User: The target is a VOC family protein from Chloroflexota.

Target sequence: MREDGMQVKGLTWLGLRTTQFEEMVKFFRDVMGMQPIRDDPEIAGFQLTNGTQLELYRPEEPFHAFFTTGPVVAFWVDDVDAARATMEAAGIEFIGPIQRAGKTRWNHFRAPDGTVFEILSRADEES

Starting binder: MFIKDPEYEAYTAYIKRKIKGKGERIYIAILYKNKKTGELILKAREYYKGKLIKSEVSDFSEDDIKFIIDYFNKEFPDEPFDKDNLIL

Predicted complex (target, then binder):
Amino acid sequence: MREDGMQVKGLTWLGLRTTQFEEMVKFFRDVMGMQPIRDDPEIAGFQLTNGTQLELYRPEEPFHAFFTTGPVVAFWVDDVDAARATMEAAGIEFIGPIQRAGKTRWNHFRAPDGTVFEILSRADEES
Amino acid sequence: MFIKDPEYEAYTAYIKRKIKGKGERIYIAILYKNKKTGELILKAREYYKGKLIKSEVSDFSEDDIKFIIDYFNKEFPDEPFDKDNLIL
Repeated sequence: MREDGMQVKGLTWLGLRTTQFEEMVKFFRDVMGMQPIRDDPEIAGFQLTNGTQLELYRPEEPFHAFFTTGPVVAFWVDDVDAARATMEAAGIEFIGPIQRAGKTRWNHFRAPDGTVFEILSRADEES
Repeated sequence: MFIKDPEYEAYTAYIKRKIKGKGERIYIAILYKNKKTGELILKAREYYKGKLIKSEVSDFSEDDIKFIIDYFNKEFPDEPFDKDNLIL
């Protein structure tokens, strides 16, 4: 058991910036049969049955412009704040501040080869 | 499109707003808060019927900004956002 919040519990989210947005939406919806949960002008989202989410971004979507190294995978960890501190001490570069939406917290980083990834944590929904 | 200062934390929201007589607007917004000072920086875009109609906060009215900050205060009740600390 790691005390620093770095127990990686799984892959929980995948984000992909694509120049073929409409074609990729059709692919995940119609060929892969994923359940649509978000249909915005520049962002599409799908829910997998195990709770994992997949999001697609148009190139014009500005908050994910750095998604340039292929699909970005989120590693589910207990505590993003603690995990970031540990990873920074190991020399890992983080992109921007920790972000929060609802009870979810996340932060993007570059692996040693420059590949963009994410760490993500969720607070328990109910005590 | 992010703040590199480690003193900030970012909060994101996807906001649907019905405006009387003008239809539904969608905002995609990131609110940065300096954890020590409470200073706020807002990045937001406004869409109407799927088209981008306001791309920078300088395009927003004072009423729009108040609405967005009020939304963030409701969405994150454990985190106060003081509109008077907003840097435009």

Model: All structures and outcomes here are computed predictions, untested by experiment.

User: In the first step, do E9D, I28L and Y32L make the binder less effective?

Model: Yes, less effective by prediction. In the starting binder, Glu9 forms a salt bridge with target Arg105, while Ile28 and Tyr32 rest against target Phe63 and Pro97. The variant has no reliable placement, so the cause is unclear.

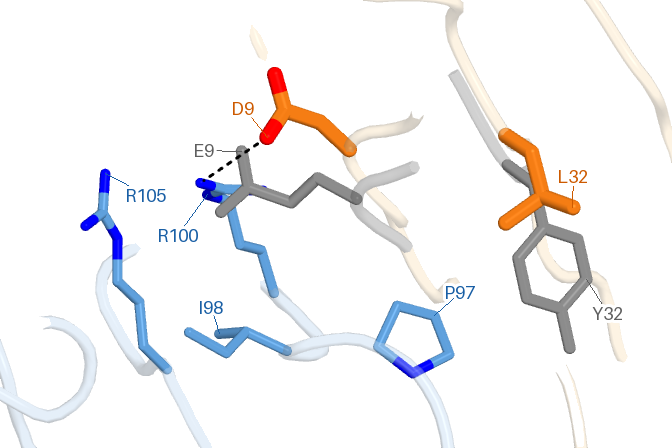
E9D and Y32L near target Pro97, Arg100 and Arg105, with old side chains gray, new ones orange and target residues blue. Throughout, dashed lines are the polar contacts of just the one model drawn; the text goes by what most predictions agree on, which may be fewer bonds.

User: With F2T and A10L, is binding tighter or looser?

Model: Looser, as modelled. Binder Phe2 lay against target Ile95 and Gly96, and Ala10 made backbone hydrogen bonds to target Ile98 and Arg100. Leucine might crowd that strand pairing, but the variant's position is too uncertain to tell.

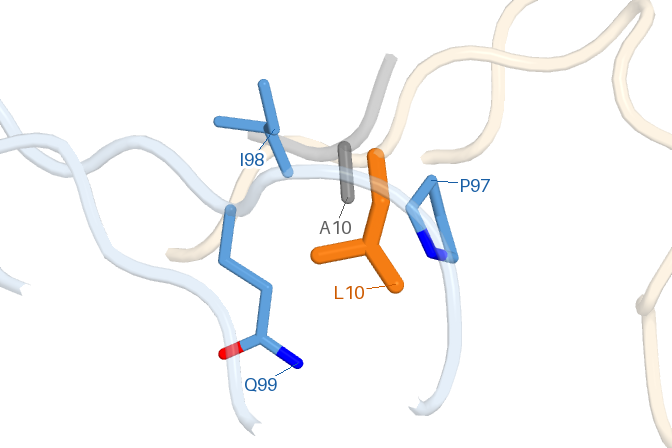
A10L beside target Pro97, Ile98 and Gln99.

User: Would you keep T12N, I28M and F60Y?

Model: Keep them; predicted binding improves. Binder Asn12 retains threonine's backbone bond to target Arg100 and contact with Trp106, and adds a hydrogen bond to Gln99. Flexible Met28 reaches target Glu61 as well as Phe63, while Tyr60 makes no lasting contact. The added contacts may outweigh the binder's lost links to target Arg105 and Ile98.

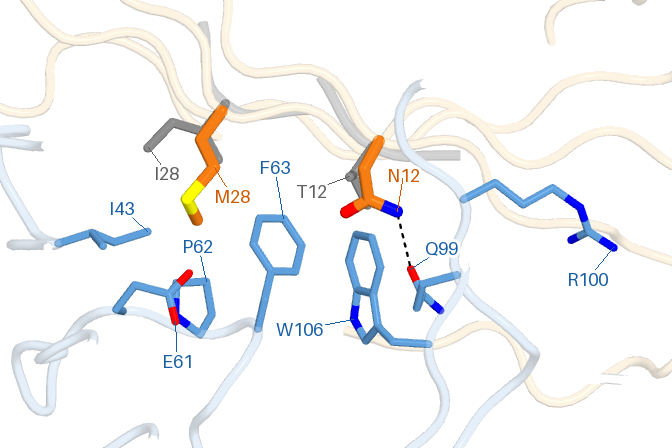
T12N and I28M with target Glu61, Phe63, Gln99 and Trp106.

User: What happens to affinity with R45I, Y47K and F76L?

Model: Predicted affinity falls sharply. Binder Arg45 and Tyr47 held target Glu42 by a salt bridge and a hydrogen bond, and Phe76 leaned on target Arg100 and Ala101. All are replaced at once, and no dependable complex emerges.

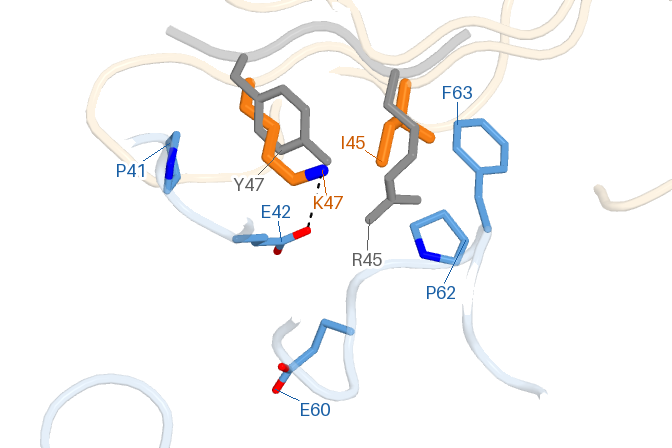
R45I and Y47K near target Pro41, Glu42 and Pro62.

User: Does the M1L and F2H variant lose affinity?

Model: No, computed affinity is about the same, and the edits are not kept. Binder Met1 touched target Pro62 and Phe63, and Phe2 touched Phe66 and Ile95 through Pro97. Neither replacement holds on, suggesting these terminal contacts matter little.

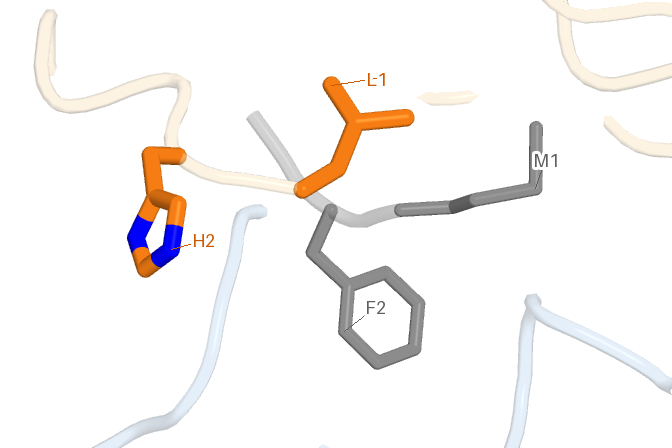
M1L and F2H, with the old binder laid onto the new pose.

User: Do I26V and E46A make the binder less effective?

Model: No, it is predicted to be more effective and becomes the best design so far. Shortening binder Ile26 removes its contact with target Pro41, and position 46 has no stable contact either way. Binder Tyr47 now also meets target Asp40, but the contacts don't clearly explain the gain.

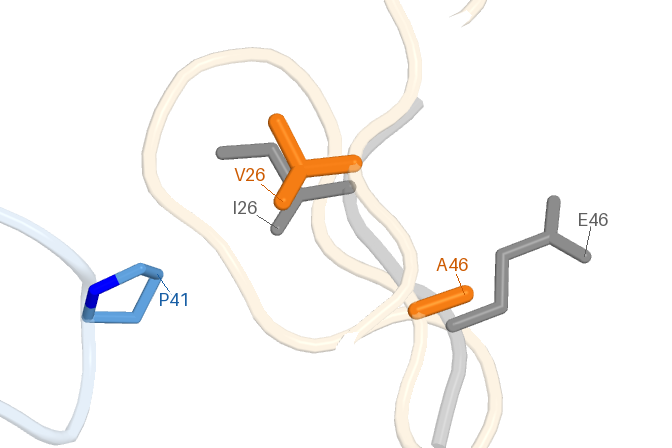
I26V and E46A, with target Pro41.

User: Is the F2Y and R45V variant tighter or looser?

Model: Looser in the prediction. Binder Tyr2 makes broader contact and hydrogen-bonds to target His108. Small, uncharged Val45 still touches target Pro62 but loses arginine's salt bridge to Glu42 and contact with Phe63, which probably costs more.

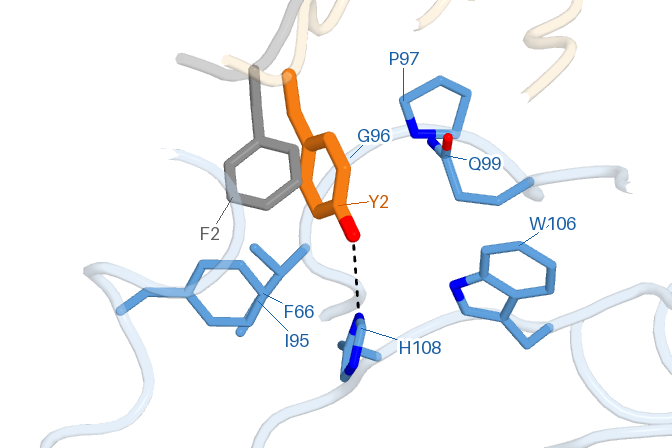
F2Y among target Phe66, Ile95, Gln99 and His108.

User: Keep or drop E9Q and Y14N?

Model: Drop them; modelled binding suffers. Neutral Gln9 gives up the salt bridge that binder Glu9 now makes with target Arg100. Asn14 still hydrogen-bonds to target Asp40, but lacks the ring that lay against Arg38 and Asp40. Either loss could matter.

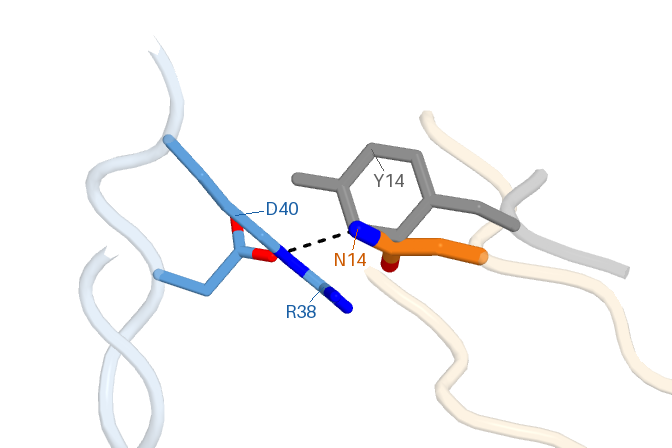
Y14N beside target Arg38 and Asp40.

User: What do E9R and Y14A do to affinity?

Model: It is predicted to fall steeply, with no trustworthy binding position. Binder Arg9 would bring positive charge toward target Arg100, and Ala14 has neither ring nor hydroxyl to offer target Asp40.

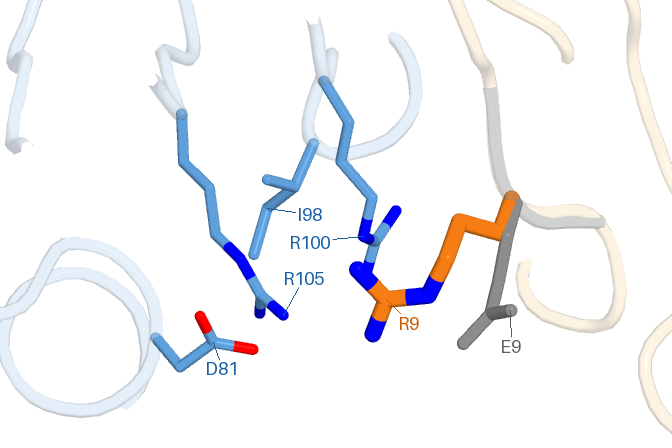
E9R near target Arg100 and Arg105, with the variant laid onto the earlier design's pose.

User: Does the variant with Y32H and Y47P lose affinity?

Model: Yes, a great deal by prediction. Binder His32 lets go of target Pro97. Pro47 only grazes target Glu42, where tyrosine hydrogen-bonded and spanned Asp40 through Glu42. Proline also tends to disrupt strands like this one.

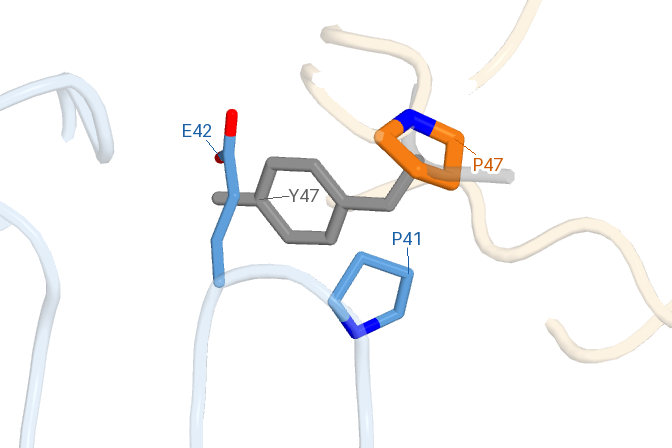
Y47P near target Pro41 and Glu42, with the old binder laid onto the new pose.

User: Do E9V, Y14F and I30E make the binder less effective?

Model: Yes, far less in the prediction. Binder Val9 touches target Arg100 without a salt bridge, and Phe14 touches target Asp40 without a hydrogen bond. Glu30 puts a charge against target Phe63, likely a poor match for that nonpolar ring.

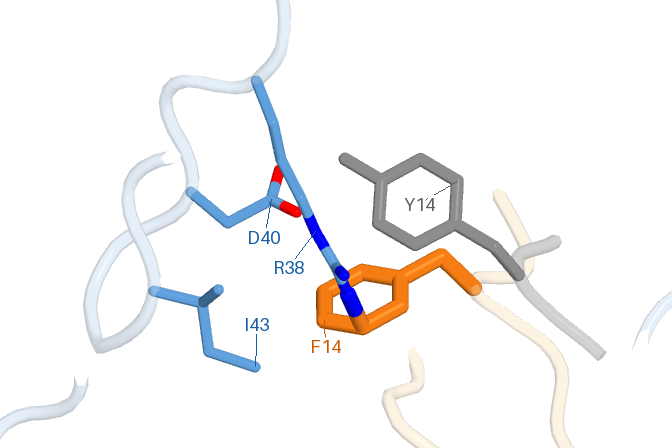
Y14F with target Arg38, Asp40 and Ile43.

User: Tighter or looser with I30V and K51T?

Model: Looser, as computed. Binder Val30 still meets target Phe63, and Thr51, like lysine, only brushes target Pro41. Valine may cover the ring less well, and binder Tyr47 slips off target Asp40, but the contacts change little.

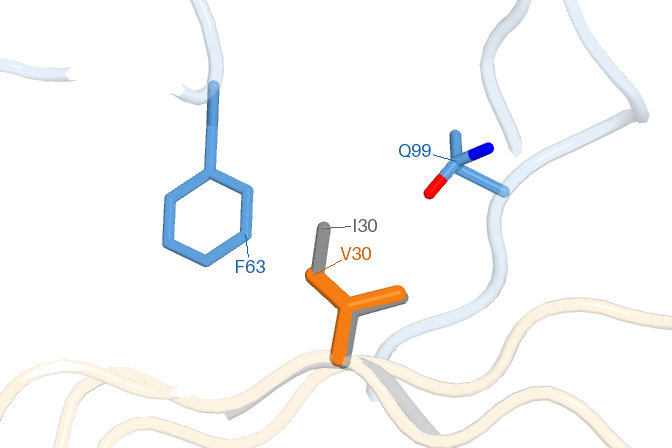
I30V near target Phe63 and Gln99.

User: Would you keep I30K and Y32I?

Model: No; expected binding suffers. Binder Lys30 stays on target Phe63 and adds a hydrogen bond to Gln99, but Ile32 loses target Pro97. Aromatic rings stack well on proline, so removing tyrosine may be costly.

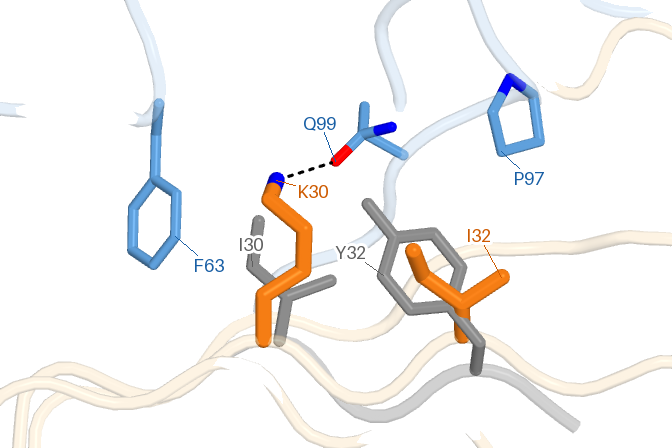
I30K and Y32I with target Phe63, Pro97 and Gln99.

User: What happens to affinity with P6D and L88Q?

Model: Predicted affinity rises, making this the best design so far. Neither loop position holds the target before or after. However, neighbouring binder Asp5 gains a salt bridge to target Arg84 and settles against Gly96 and Pro97. Removing proline may free the loop to reach them, though the edits aren't tested separately.

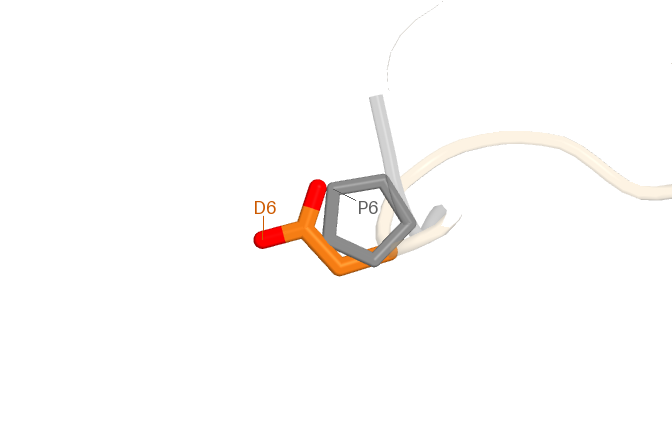
P6D, with no target residue close enough to draw.

User: Is affinity lost with R45K and K51E?

Model: Yes, the predicted loss is large. Binder Lys45 keeps the salt bridge to target Glu42 and contact with Pro62, but misses Phe63, and binder Tyr47 packs less extensively. Charge alone may not replace arginine's broad, flat tip. Glu51 only skims target Pro41, though its negative charge may be unwelcome near this acidic patch.

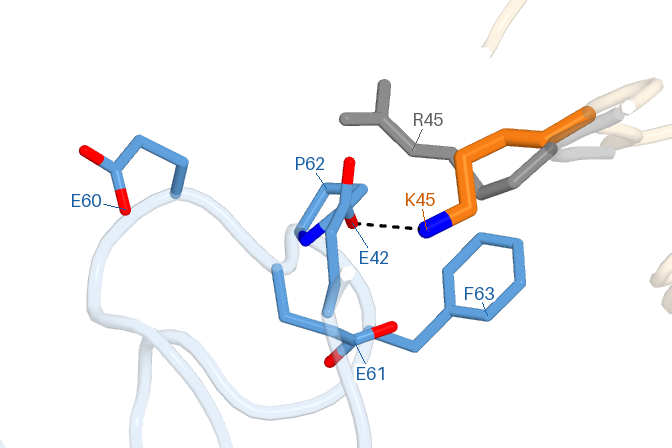
R45K with target Glu42, Pro62 and Phe63.

User: Do M1L, E9N and R45M make the binder less effective?

Model: Yes, much less, as modelled. Binder position 1 stays free of the target. Asn9 still touches target Arg100, and Met45 touches Pro62 and Phe63, but both salt bridges vanish. Packing alone seems insufficient.

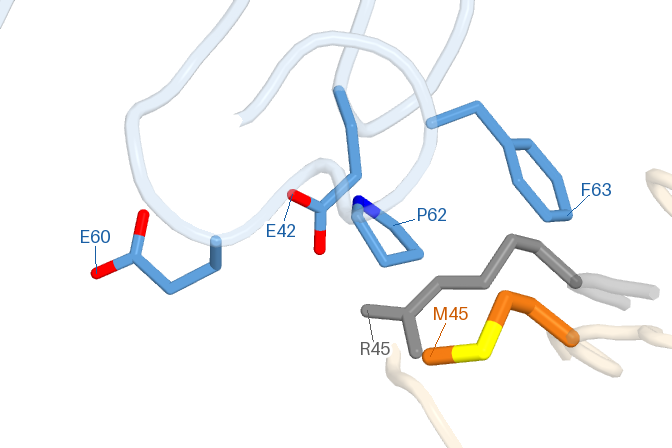
R45M with target Glu42, Pro62 and Phe63.

User: Are R45H and Y47F tighter or looser?

Model: Far looser by prediction. Both new rings pack against the target, but binder His45 loses the salt bridge to target Glu42 and Phe47 loses the hydrogen bond. Binder Tyr14 switches from target Asp40 to Glu42, and binder Lys16 pairs with Asp40, apparently without compensating.

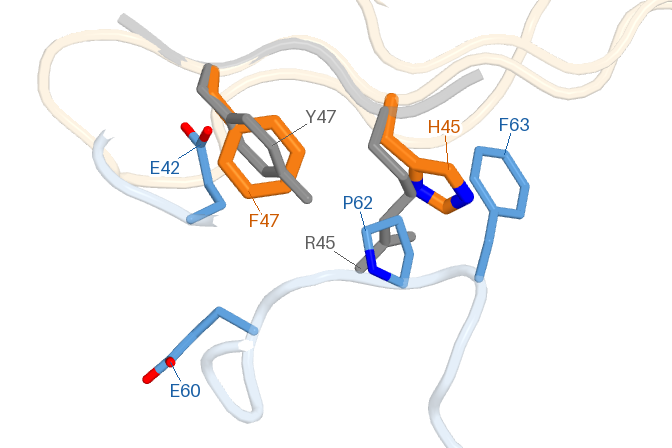
R45H and Y47F near target Glu42, Pro62 and Phe63, with the old binder laid onto the new pose.

User: Keep or drop D5Q, Y14Q and M28V?

Model: Drop them; computed binding suffers greatly. Binder Gln5 trades the salt bridge with target Arg84 for a hydrogen bond. Gln14 bonds to target Asp40 without tyrosine's packing, and Val28 keeps target Phe63 but loses Ile43 and Glu61. Each may contribute.

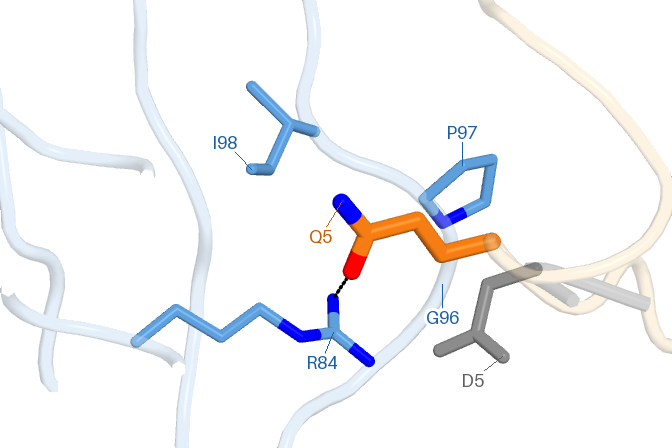
D5Q near target Arg84, Gly96 and Pro97.

User: Which design is best overall, and what does this target want?

Model: The best carries T12N, I28M, F60Y, I26V, E46A, P6D and L88Q. It is predicted to bind far better than the start, with a confidently modelled interface.

Final binder: MFIKDDEYEAYNAYIKRKIKGKGERVYMAILYKNKKTGELILKARAYYKGKLIKSEVSDYSEDDIKFIIDYFNKEFPDEPFDKDNLIQ

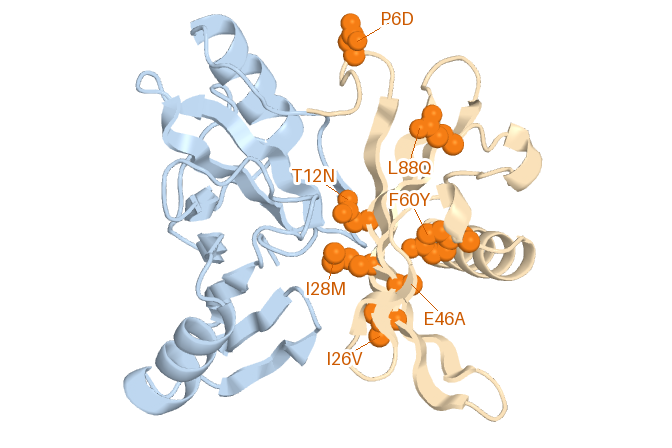
The final complex, with the target pale blue, the binder pale orange and side chains that differ from the start as orange spheres.

Because edits came in groups, individual preferences are inferences. The predictions favor a binder strand pairing with the backbone of target Arg100 through Ala10 and Asn12, with Asn12 also bonding to Gln99. They favor acidic binder residues, Asp5 and Glu9, opposite target Arg84 and Arg100.

At the target's acidic patch, they favor side chains that both pack and make polar bonds: binder Tyr14 at Asp40, and Arg45 and Tyr47 at Glu42. Nonpolar contact completes the interface, with binder Met28 and Ile30 on target Phe63, and Tyr32 on target Pro97.

The predictions argue against removing those charges, stripping the tyrosines of rings or hydroxyls, shrinking or charging binder position 30, and replacing Arg45, even with lysine. The binder's first two residues appear more forgiving.